Our target is a protein from Alphaproteobacteria that contains a cell wall hydrolase SleB domain. The site we are looking at is mostly helical, with loops at its edges, and we approach it with a 63-residue minibinder.

Here is the target: MTRPLLVPEPHRAPSLPADSGQDTLARAIWAHGHGRGVRAMEALAAMALNARHGQPGRSLVQVVRDPMLFAAWGPDDPRHGPMLAVDGGDLSFAAAHRIARRAIAGLDLIVAGANRFLDDADPVPAWAVGLTPVAVLAGFSFYRV

And here is the starting binder: MSEEEKIYKQKRKIQTEKDIKRGEAELEKAKKDPKATKKEIQFLEDIIEVLKNTLAELKEILA

Computed backbone of the complex, before any changes:
Amino acid sequence: MTRPLLVPEPHRAPSLPADSGQDTLARAIWAHGHGRGVRAMEALAAMALNARHGQPGRSLVQVVRDPMLFAAWGPDDPRHGPMLAVDGGDLSFAAAHRIARRAIAGLDLIVAGANRFLDDADPVPAWAVGLTPVAVLAGFSFYRV
Amino acid sequence: MSEEEKIYKQKRKIQTEKDIKRGEAELEKAKKDPKATKKEIQFLEDIIEVLKNTLAELKEILA
């Protein structure tokens, strides 16, 4: 995959990312986890970074925006509109950004290396049939696929 | 640490301090509101903890 719009920065300290990876992840974990609490958002962020580390040829944005990982990035998902609309005026989203940044800065095994999740209220997708979760937390089941 | 890195972390520190003040104000209101649930209060407390941990880290880096 060619990424011609990405320009390497010669010496860029960790600014608040102009790189949209932190924001993309913060929106995903907020969309799925803000109704479940801080622990849920932390678990989702850790899972996403595990998934990204398993796909070294893809950027964090590419991995997180895959609707198979986070359904809210699918344009037909009811969380999609609210996810795009939320901003820093929402305290839970402000926390989601800090959680996302911390996850990017260091790998976390809170979810036992899981790289997928399901909301327990949702229908079981084909990829999860016959699998046993490696962690269950905040109404989510986490899988290593 | 470069001057650009320092300026960026100082901006993050200031924004985090503002967010903590907002969170503490919302927590105070929630504690006085008879309609607020224990779960809502705990969520605000957990949010504030995330922000305070971030602030503590930034203060250490900037010291």
């Amino acid at each position: 995959m060619t990424r011609p719009l990405l320009v390497p920065e010669p010496h860029r300290a960790p600014s608040l990312p102009a790189d949209s990876g932190q924001d993309t992840l913060a929106r995903a974990i907020w969309a799925h986890g803000h109704g479940r609490g801080v622990r849920a958002m932390e678990a989702l962020a850790a899972m996403a970074l595990n998934a990204r580390h398993g796909q070294p040829g893809r950027s964090l944005v590419q991995v997180v925006r895959d609707p198979m990982l986070f359904a809210a990035w699918g344009p037909d998902d009811p969380r999609h509109g609210p996810m795009l609309a939320v901003d820093g005026g929402d305290l839970s989203f402000a926390a989601a950004h800090r959680i996302a940044r911390r996850a990017i800065a260091g790998l976390d095994l809170i979810v036992a290396g899981a790289n997928r999740f399901l909301d327990d209220a949702d229908p079981v997708p084909a990829w999860a049939v016959g699998l046993t979760p490696v962690a269950v937390l905040a109404g989510f089941s986490f899988y290593r696929v | 640490m470069s001057e650009e890195e320092k300026i960026y972390k100082q901006k993050r520190k200031i924004q985090t301090e503002k967010d903590i003040k907002r969170g503490e104000a919302e927590l105070e209101k929630a504690k006085k509101d008879p309609k607020a649930t224990k779960k809502e209060i705990q969520f605000l407390e957990d949010i504030i903890e995330v922000l305070k941990n971030t602030l503590a880290e930034l203060k250490e880096i900037l010291a």

On the target, Leu91, Ala94, Ala95, Ile99 and nearby Val38 offer a nonpolar surface. Beside them stand the positively charged Arg98, Arg101 and Arg102, while Leu16, Gly88 and Gly89 lie in loops. The binder meets this site with two helices.

Each candidate makes one edit to the best binder so far, which we call the baseline. Every structure and outcome we discuss is predicted, and none rests on a measurement.

## Candidate 1: Arg12→Thr

We begin in the binder's first helix with Arg12→Thr, and the candidate ranks higher. The arginine lies against the target's Arg101, putting positive charge next to positive charge. Threonine is short and neutral, and it rests against the target's Leu16 instead. Relief from repulsion is the likely benefit, though the new contact may help too. Thr12 goes into the baseline.

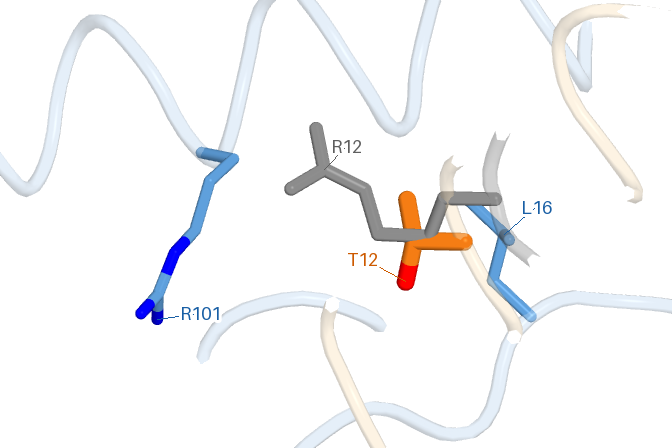
Arg12→Thr near target Leu16 and Arg101, with the old side chain in gray, the new one in orange and target residues in blue. Here and below, any dashes link polar atoms that lie close in one sampled model; the text goes by what most predictions agree on, which may be fewer bonds.

## Candidate 2: Val50→Tyr

Val50→Tyr, in the second helix, ranks far lower. Valine sits against the target's Val38, Ala95 and Ile99. Tyrosine keeps those partners and adds a hydrogen bond to target Arg102, but the binder's Phe43 loses touch with target Val38. The large ring may crowd a space that suits a compact side chain, and we keep valine.

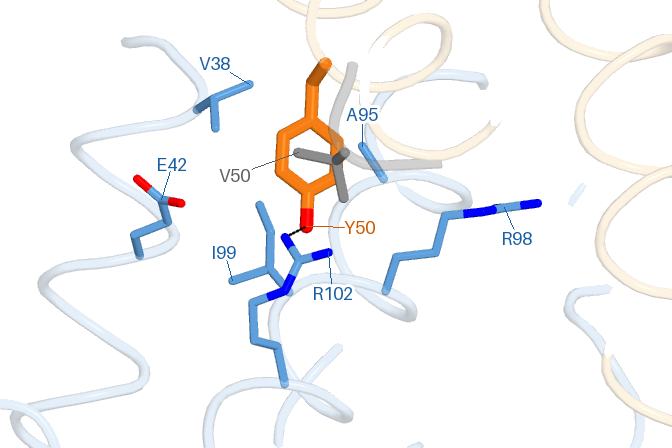
Val50→Tyr among target Val38, Ala95, Ile99 and Arg102.

## Candidate 3: Phe43→Thr

With Phe43→Thr, also in the second helix, the ranking hardly moves. Phenylalanine spreads across the target's His34, Gly37, Val38, Met41 and Ser92, whereas threonine finds no lasting partner. Elsewhere, binder Lys39 gains a hydrogen bond to the backbone of target Gly35, and binder Val50 parts from target Ile99. Either the new bond compensates or the ring contributes less than its reach suggests. The baseline stands.

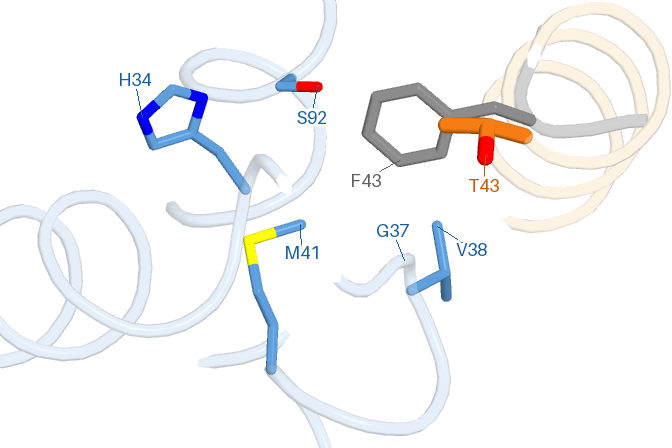
Phe43→Thr beside target His34, Gly37, Val38, Met41 and Ser92.

## Candidate 4: Glu57→Ala

Toward the end of the second helix, Glu57→Ala ranks lower. Glutamate forms a salt bridge with the target's Arg102, and alanine has neither the charge nor the length to replace it. Binder Val50 also loses target Ile99, but that happens in the previous candidate with no net cost, so the missing salt bridge is the likelier cause. Glu57 stays.

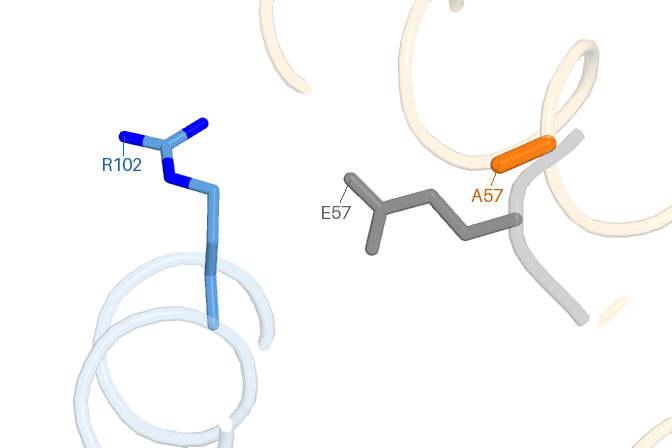
Glu57→Ala opposite target Arg102.

## Candidate 5: Asp19→Leu

Back in the first helix, Asp19→Leu ranks far lower. Aspartate makes a salt bridge with the target's Arg98. Leucine has a similar branched shape but no charge, and with it the binder cannot be placed reliably on the target. That leaves us no new contacts to read, but we can infer that aspartate's particular fit to this arginine helps seat the binder. We keep Asp19.

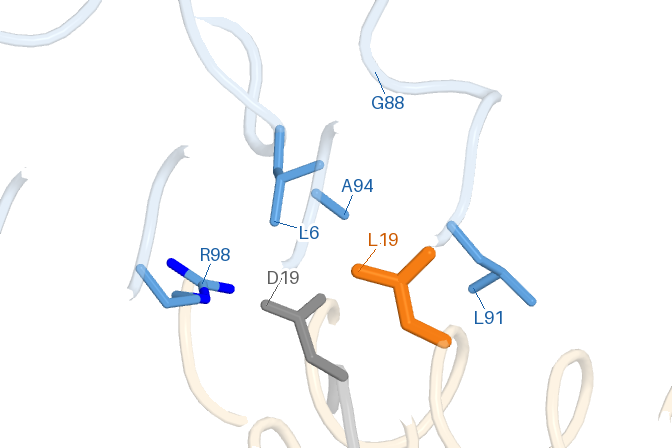
Asp19→Leu with target Leu6, Gly88, Leu91, Ala94 and Arg98.

## Candidate 6: Leu51→Phe

Next is Leu51→Phe in the second helix, which ranks higher. Leucine leans only on the target's Arg98, while phenylalanine also covers its Leu91, Ala94 and Ala95. Alanines leave room above a helix surface, and a flat, nonpolar ring plausibly fills it.

The binder also shifts, so that its Glu57 gains a salt bridge with target Arg101 and its Lys9 is no longer near that positive charge. The benefit may therefore come from both packing and electrostatics. The baseline now carries Thr12 and Phe51.

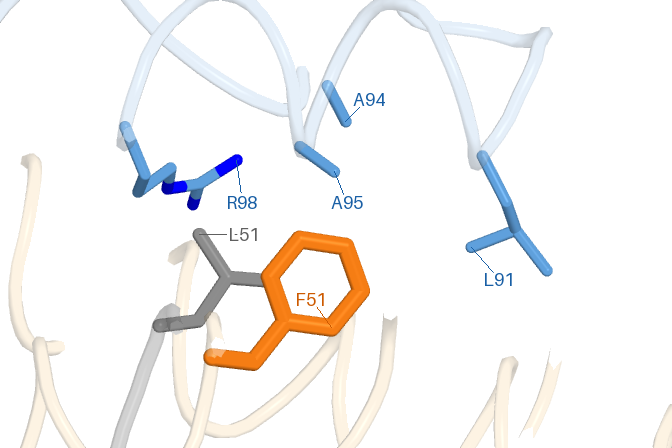
Leu51→Phe against target Leu91, Ala94, Ala95 and Arg98.

## Candidate 7: Thr16→Gln

Thr16→Gln, in the first helix, ranks far lower than this new baseline. Threonine hydrogen-bonds to the target's Arg98, whereas the longer glutamine merely lies against it. The binder moves, breaking the salt bridges from its Asp19 to target Arg98 and from its Glu57 to target Arg101, and its Arg22 no longer rests on target Gly89. Extra length here seems to disturb the surrounding polar network, so threonine remains.

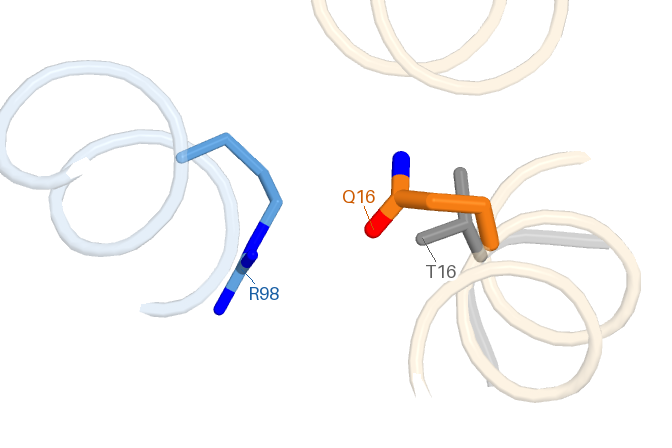
Thr16→Gln next to target Arg98.

## Candidate 8: Phe51→Trp

Returning to the second helix, we try Phe51→Trp, and it ranks far lower. Phenylalanine covers the target's Leu91, Ala94, Ala95 and Arg98, but with tryptophan the prediction settles on no dependable arrangement of the complex. The double ring is probably too bulky for the space. We stay with phenylalanine.

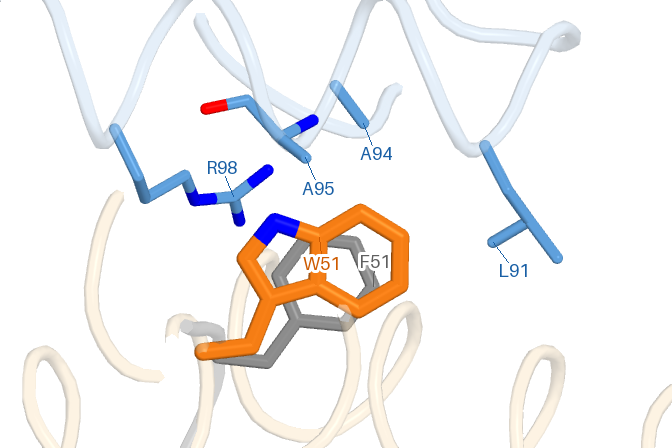
Phe51→Trp, with the variant laid onto the earlier design's pose, beside target Leu91, Ala94, Ala95 and Arg98.

## Candidate 9: Glu4→Met

Near the start of the first helix, Glu4→Met ranks about level with the baseline. Glutamate only grazes the target's Leu16, and methionine makes no persistent contact. This position appears too peripheral for a nonpolar side chain to bury much surface, and the edit is not carried forward.

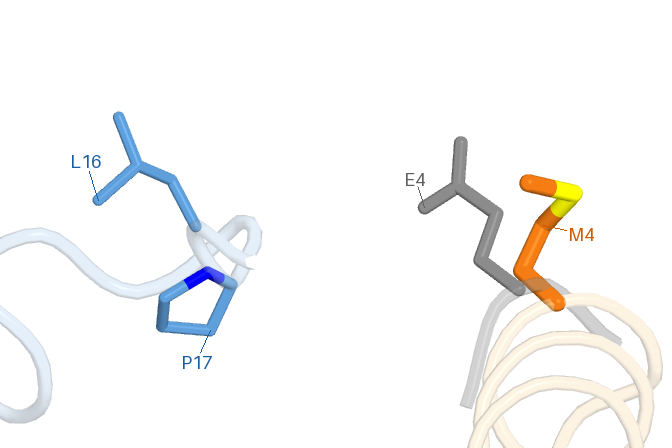
Glu4→Met near target Leu16 and Pro17.

## Candidate 10: Asp19→Glu

Asp19→Glu lengthens a first-helix side chain by one carbon, and the candidate ranks far lower. Glutamate preserves the salt bridge to the target's Arg98 and adds contact with its Ala94. The losses appear on the binder's other helix, where Phe43, Ile47 and Val50 let go of target His34, Leu91 and Ala95, respectively. Accommodating the longer acid seems to loosen the packing nearby, so charge alone is apparently not enough. Aspartate stays.

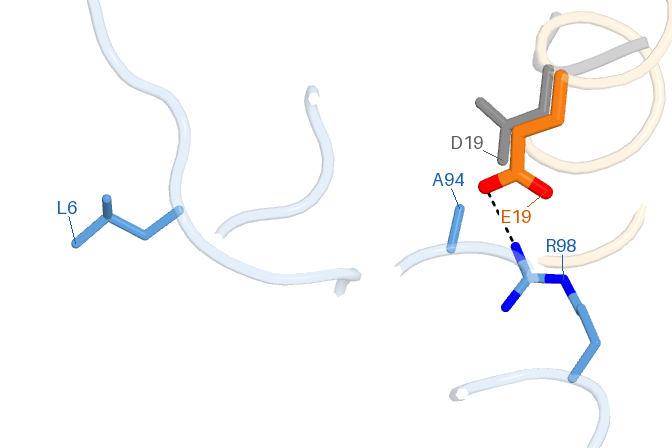
Asp19→Glu with target Leu6, Ala94 and Arg98.

## Candidate 11: Asp19→Ala

At the same position, Asp19→Ala ranks far lower. The salt bridge to target Arg98 disappears, and alanine just brushes target Leu91. Binder Phe43 again loses target His34, and binder Val50 loses target Ala95. Taken together, leucine, glutamate and alanine suggest that this position needs both a negative charge and a short reach. The baseline keeps the aspartate that supplies them.

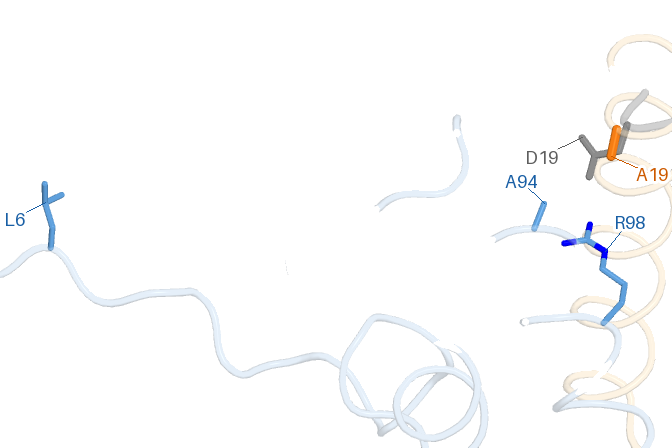
Asp19→Ala with target Leu6, Ala94 and Arg98.

## Candidate 12: Tyr8→Lys

Tyr8→Lys, early in the first helix, leaves the ranking essentially unchanged. Tyrosine touches the target's Leu16 and hydrogen-bonds to its Gln22, while lysine holds on to neither. Binder Glu57 also loses its salt bridge to target Arg102, perhaps cushioned by the one it retains with Arg101. The tyrosine's contacts look dispensable, but with nothing gained, the baseline stays as it is.

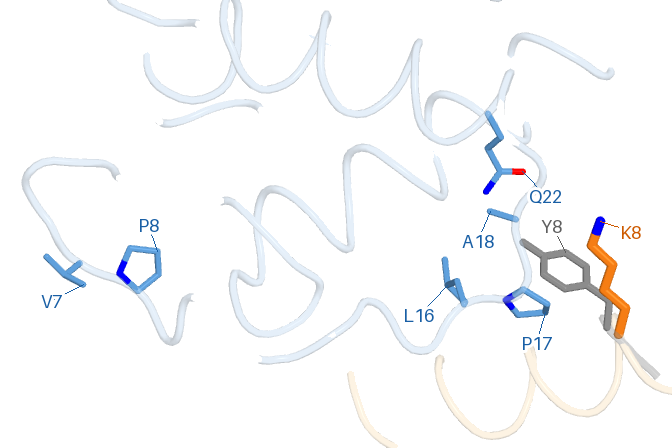
Tyr8→Lys near target Leu16, Pro17, Ala18 and Gln22.

## Candidate 13: Ile47→Met

In the second helix, Ile47→Met ranks about the same. Both side chains lie against the target's Leu91, Ser92 and Ala95. The binder shifts, and its Arg22, Glu26 and Val50 give up packing against target Gly89, Leu91 and Val38, respectively. Flexible, nonpolar methionine seems an adequate substitute, although the contacts don't tell us why those losses cost so little. We retain isoleucine.

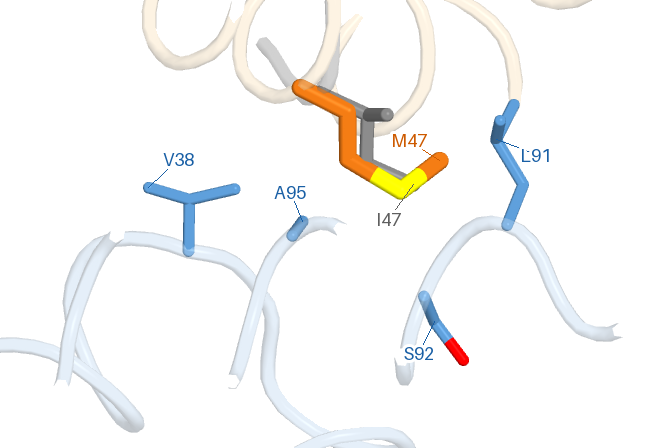
Ile47→Met among target Val38, Leu91, Ser92 and Ala95.

## Candidate 14: Phe51→Tyr

Phe51→Tyr adds a hydroxyl to this second-helix ring, and the result ranks far lower. Like phenylalanine, tyrosine covers the target's Leu91, Ala94, Ala95 and Arg98, and it even adds a hydrogen bond to the backbone of that leucine. The contacts alone don't explain the drop. One possibility is that stripping water from the hydroxyl and fitting it into a tight space costs more than the bond returns. Phe51 remains.

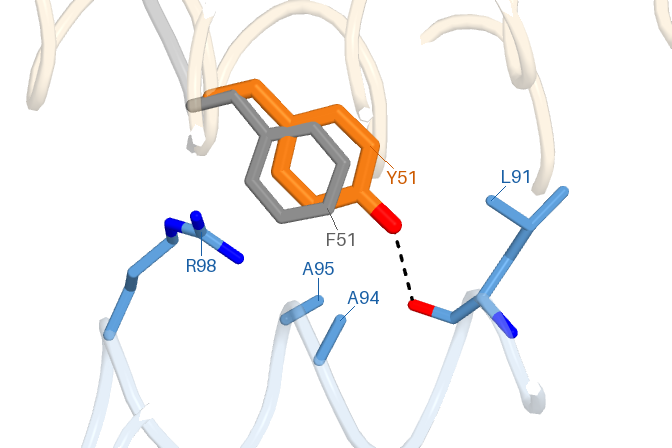
Phe51→Tyr against target Leu91, Ala94, Ala95 and Arg98.

## Candidate 15: Leu58→Glu

Late in the second helix, Leu58→Glu makes no clear difference to the ranking. Leucine scarcely reaches the target's Arg101, while glutamate lies against it and forms a salt bridge. However, binder Glu57 loses its own bridge to that arginine. We seem to be trading one pairing for another, and the edit is left behind.

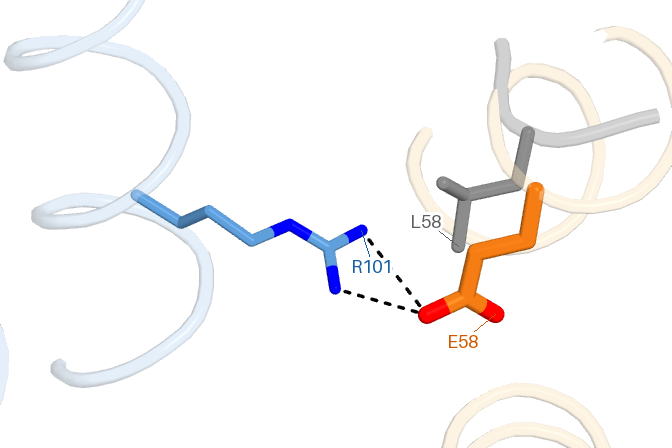
Leu58→Glu opposite target Arg101.

## Candidate 16: Phe51→Val

With Phe51→Val in the second helix, the candidate ranks far lower. The ring that spans target Leu91, Ala94, Ala95 and Arg98 is gone, and the binder's placement becomes uncertain. Valine is probably too short to fill the gap. Alongside leucine, tryptophan and tyrosine, it points to a narrow preference in both size and polarity, and we keep phenylalanine.

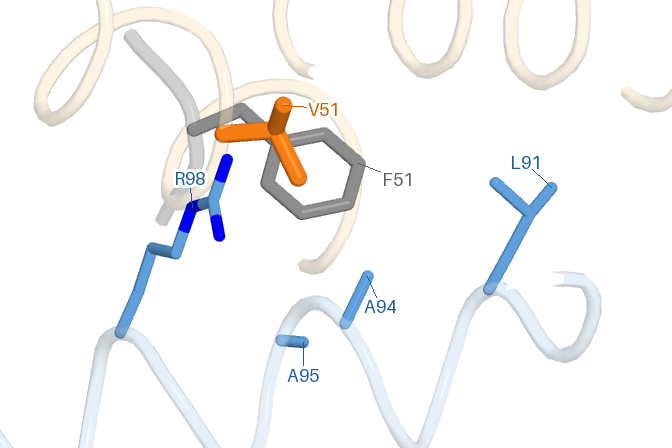
Phe51→Val with target Leu91, Ala94, Ala95 and Arg98.

## Candidate 17: Arg22→Phe

Arg22→Phe, in the first helix, ranks far lower. Arginine hydrogen-bonds to the backbone of the target's Gly88 and Gly89 and lies along its Gly89 and Leu91. Phenylalanine's side chain cannot make those bonds. The binder takes up a different pose, with the ring against target Leu5, Leu6 and Val7, which suggests that the arginine's hold on the glycine loop helps set its orientation. Arg22 stays.

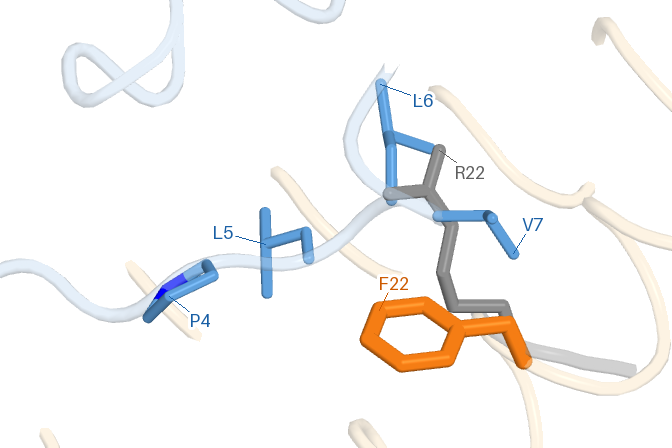
Arg22→Phe, with the old binder laid onto the new pose, near target Pro4, Leu5, Leu6 and Val7.

## What this target wants

The best design of the series carries Arg12→Thr and Leu51→Phe. It ranks far higher than the start, and its interface is predicted with confidence.

Here is its sequence: MSEEEKIYKQKTKIQTEKDIKRGEAELEKAKKDPKATKKEIQFLEDIIEVFKNTLAELKEILA

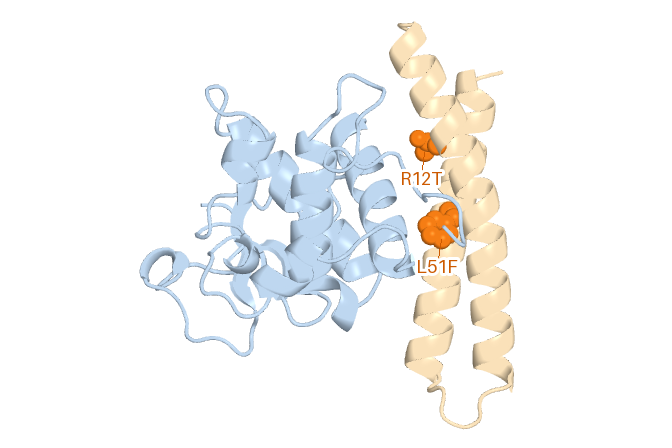
The whole final complex, with the target in pale blue, the binder in pale orange and the side chains that differ from the start as orange spheres.

So what do the predictions favor? On the binder's first helix, they favor precise polar contacts: Thr16 and Asp19 engaging target Arg98, and Arg22 bonding to the backbone of the target's glycine loop. At binder position 12, a small neutral residue is preferred to a positive charge facing target Arg101.

On the second helix, they favor nonpolar side chains that fit closely, with Phe51 over the target's Leu91, Ala94 and Ala95, and compact Val50 against its Val38 and Ile99. An acid at binder position 57 complements the target's arginines, while another at 58 adds no clear benefit. Binder positions 4, 8, 43 and 47 tolerate the substitutions tried.

The changes to avoid in the binder, according to these predictions, are longer side chains at 16 or 19, loss of the acid at 19 or 57, an aromatic ring at 22 or 50, and anything smaller, bulkier or more polar than phenylalanine at 51.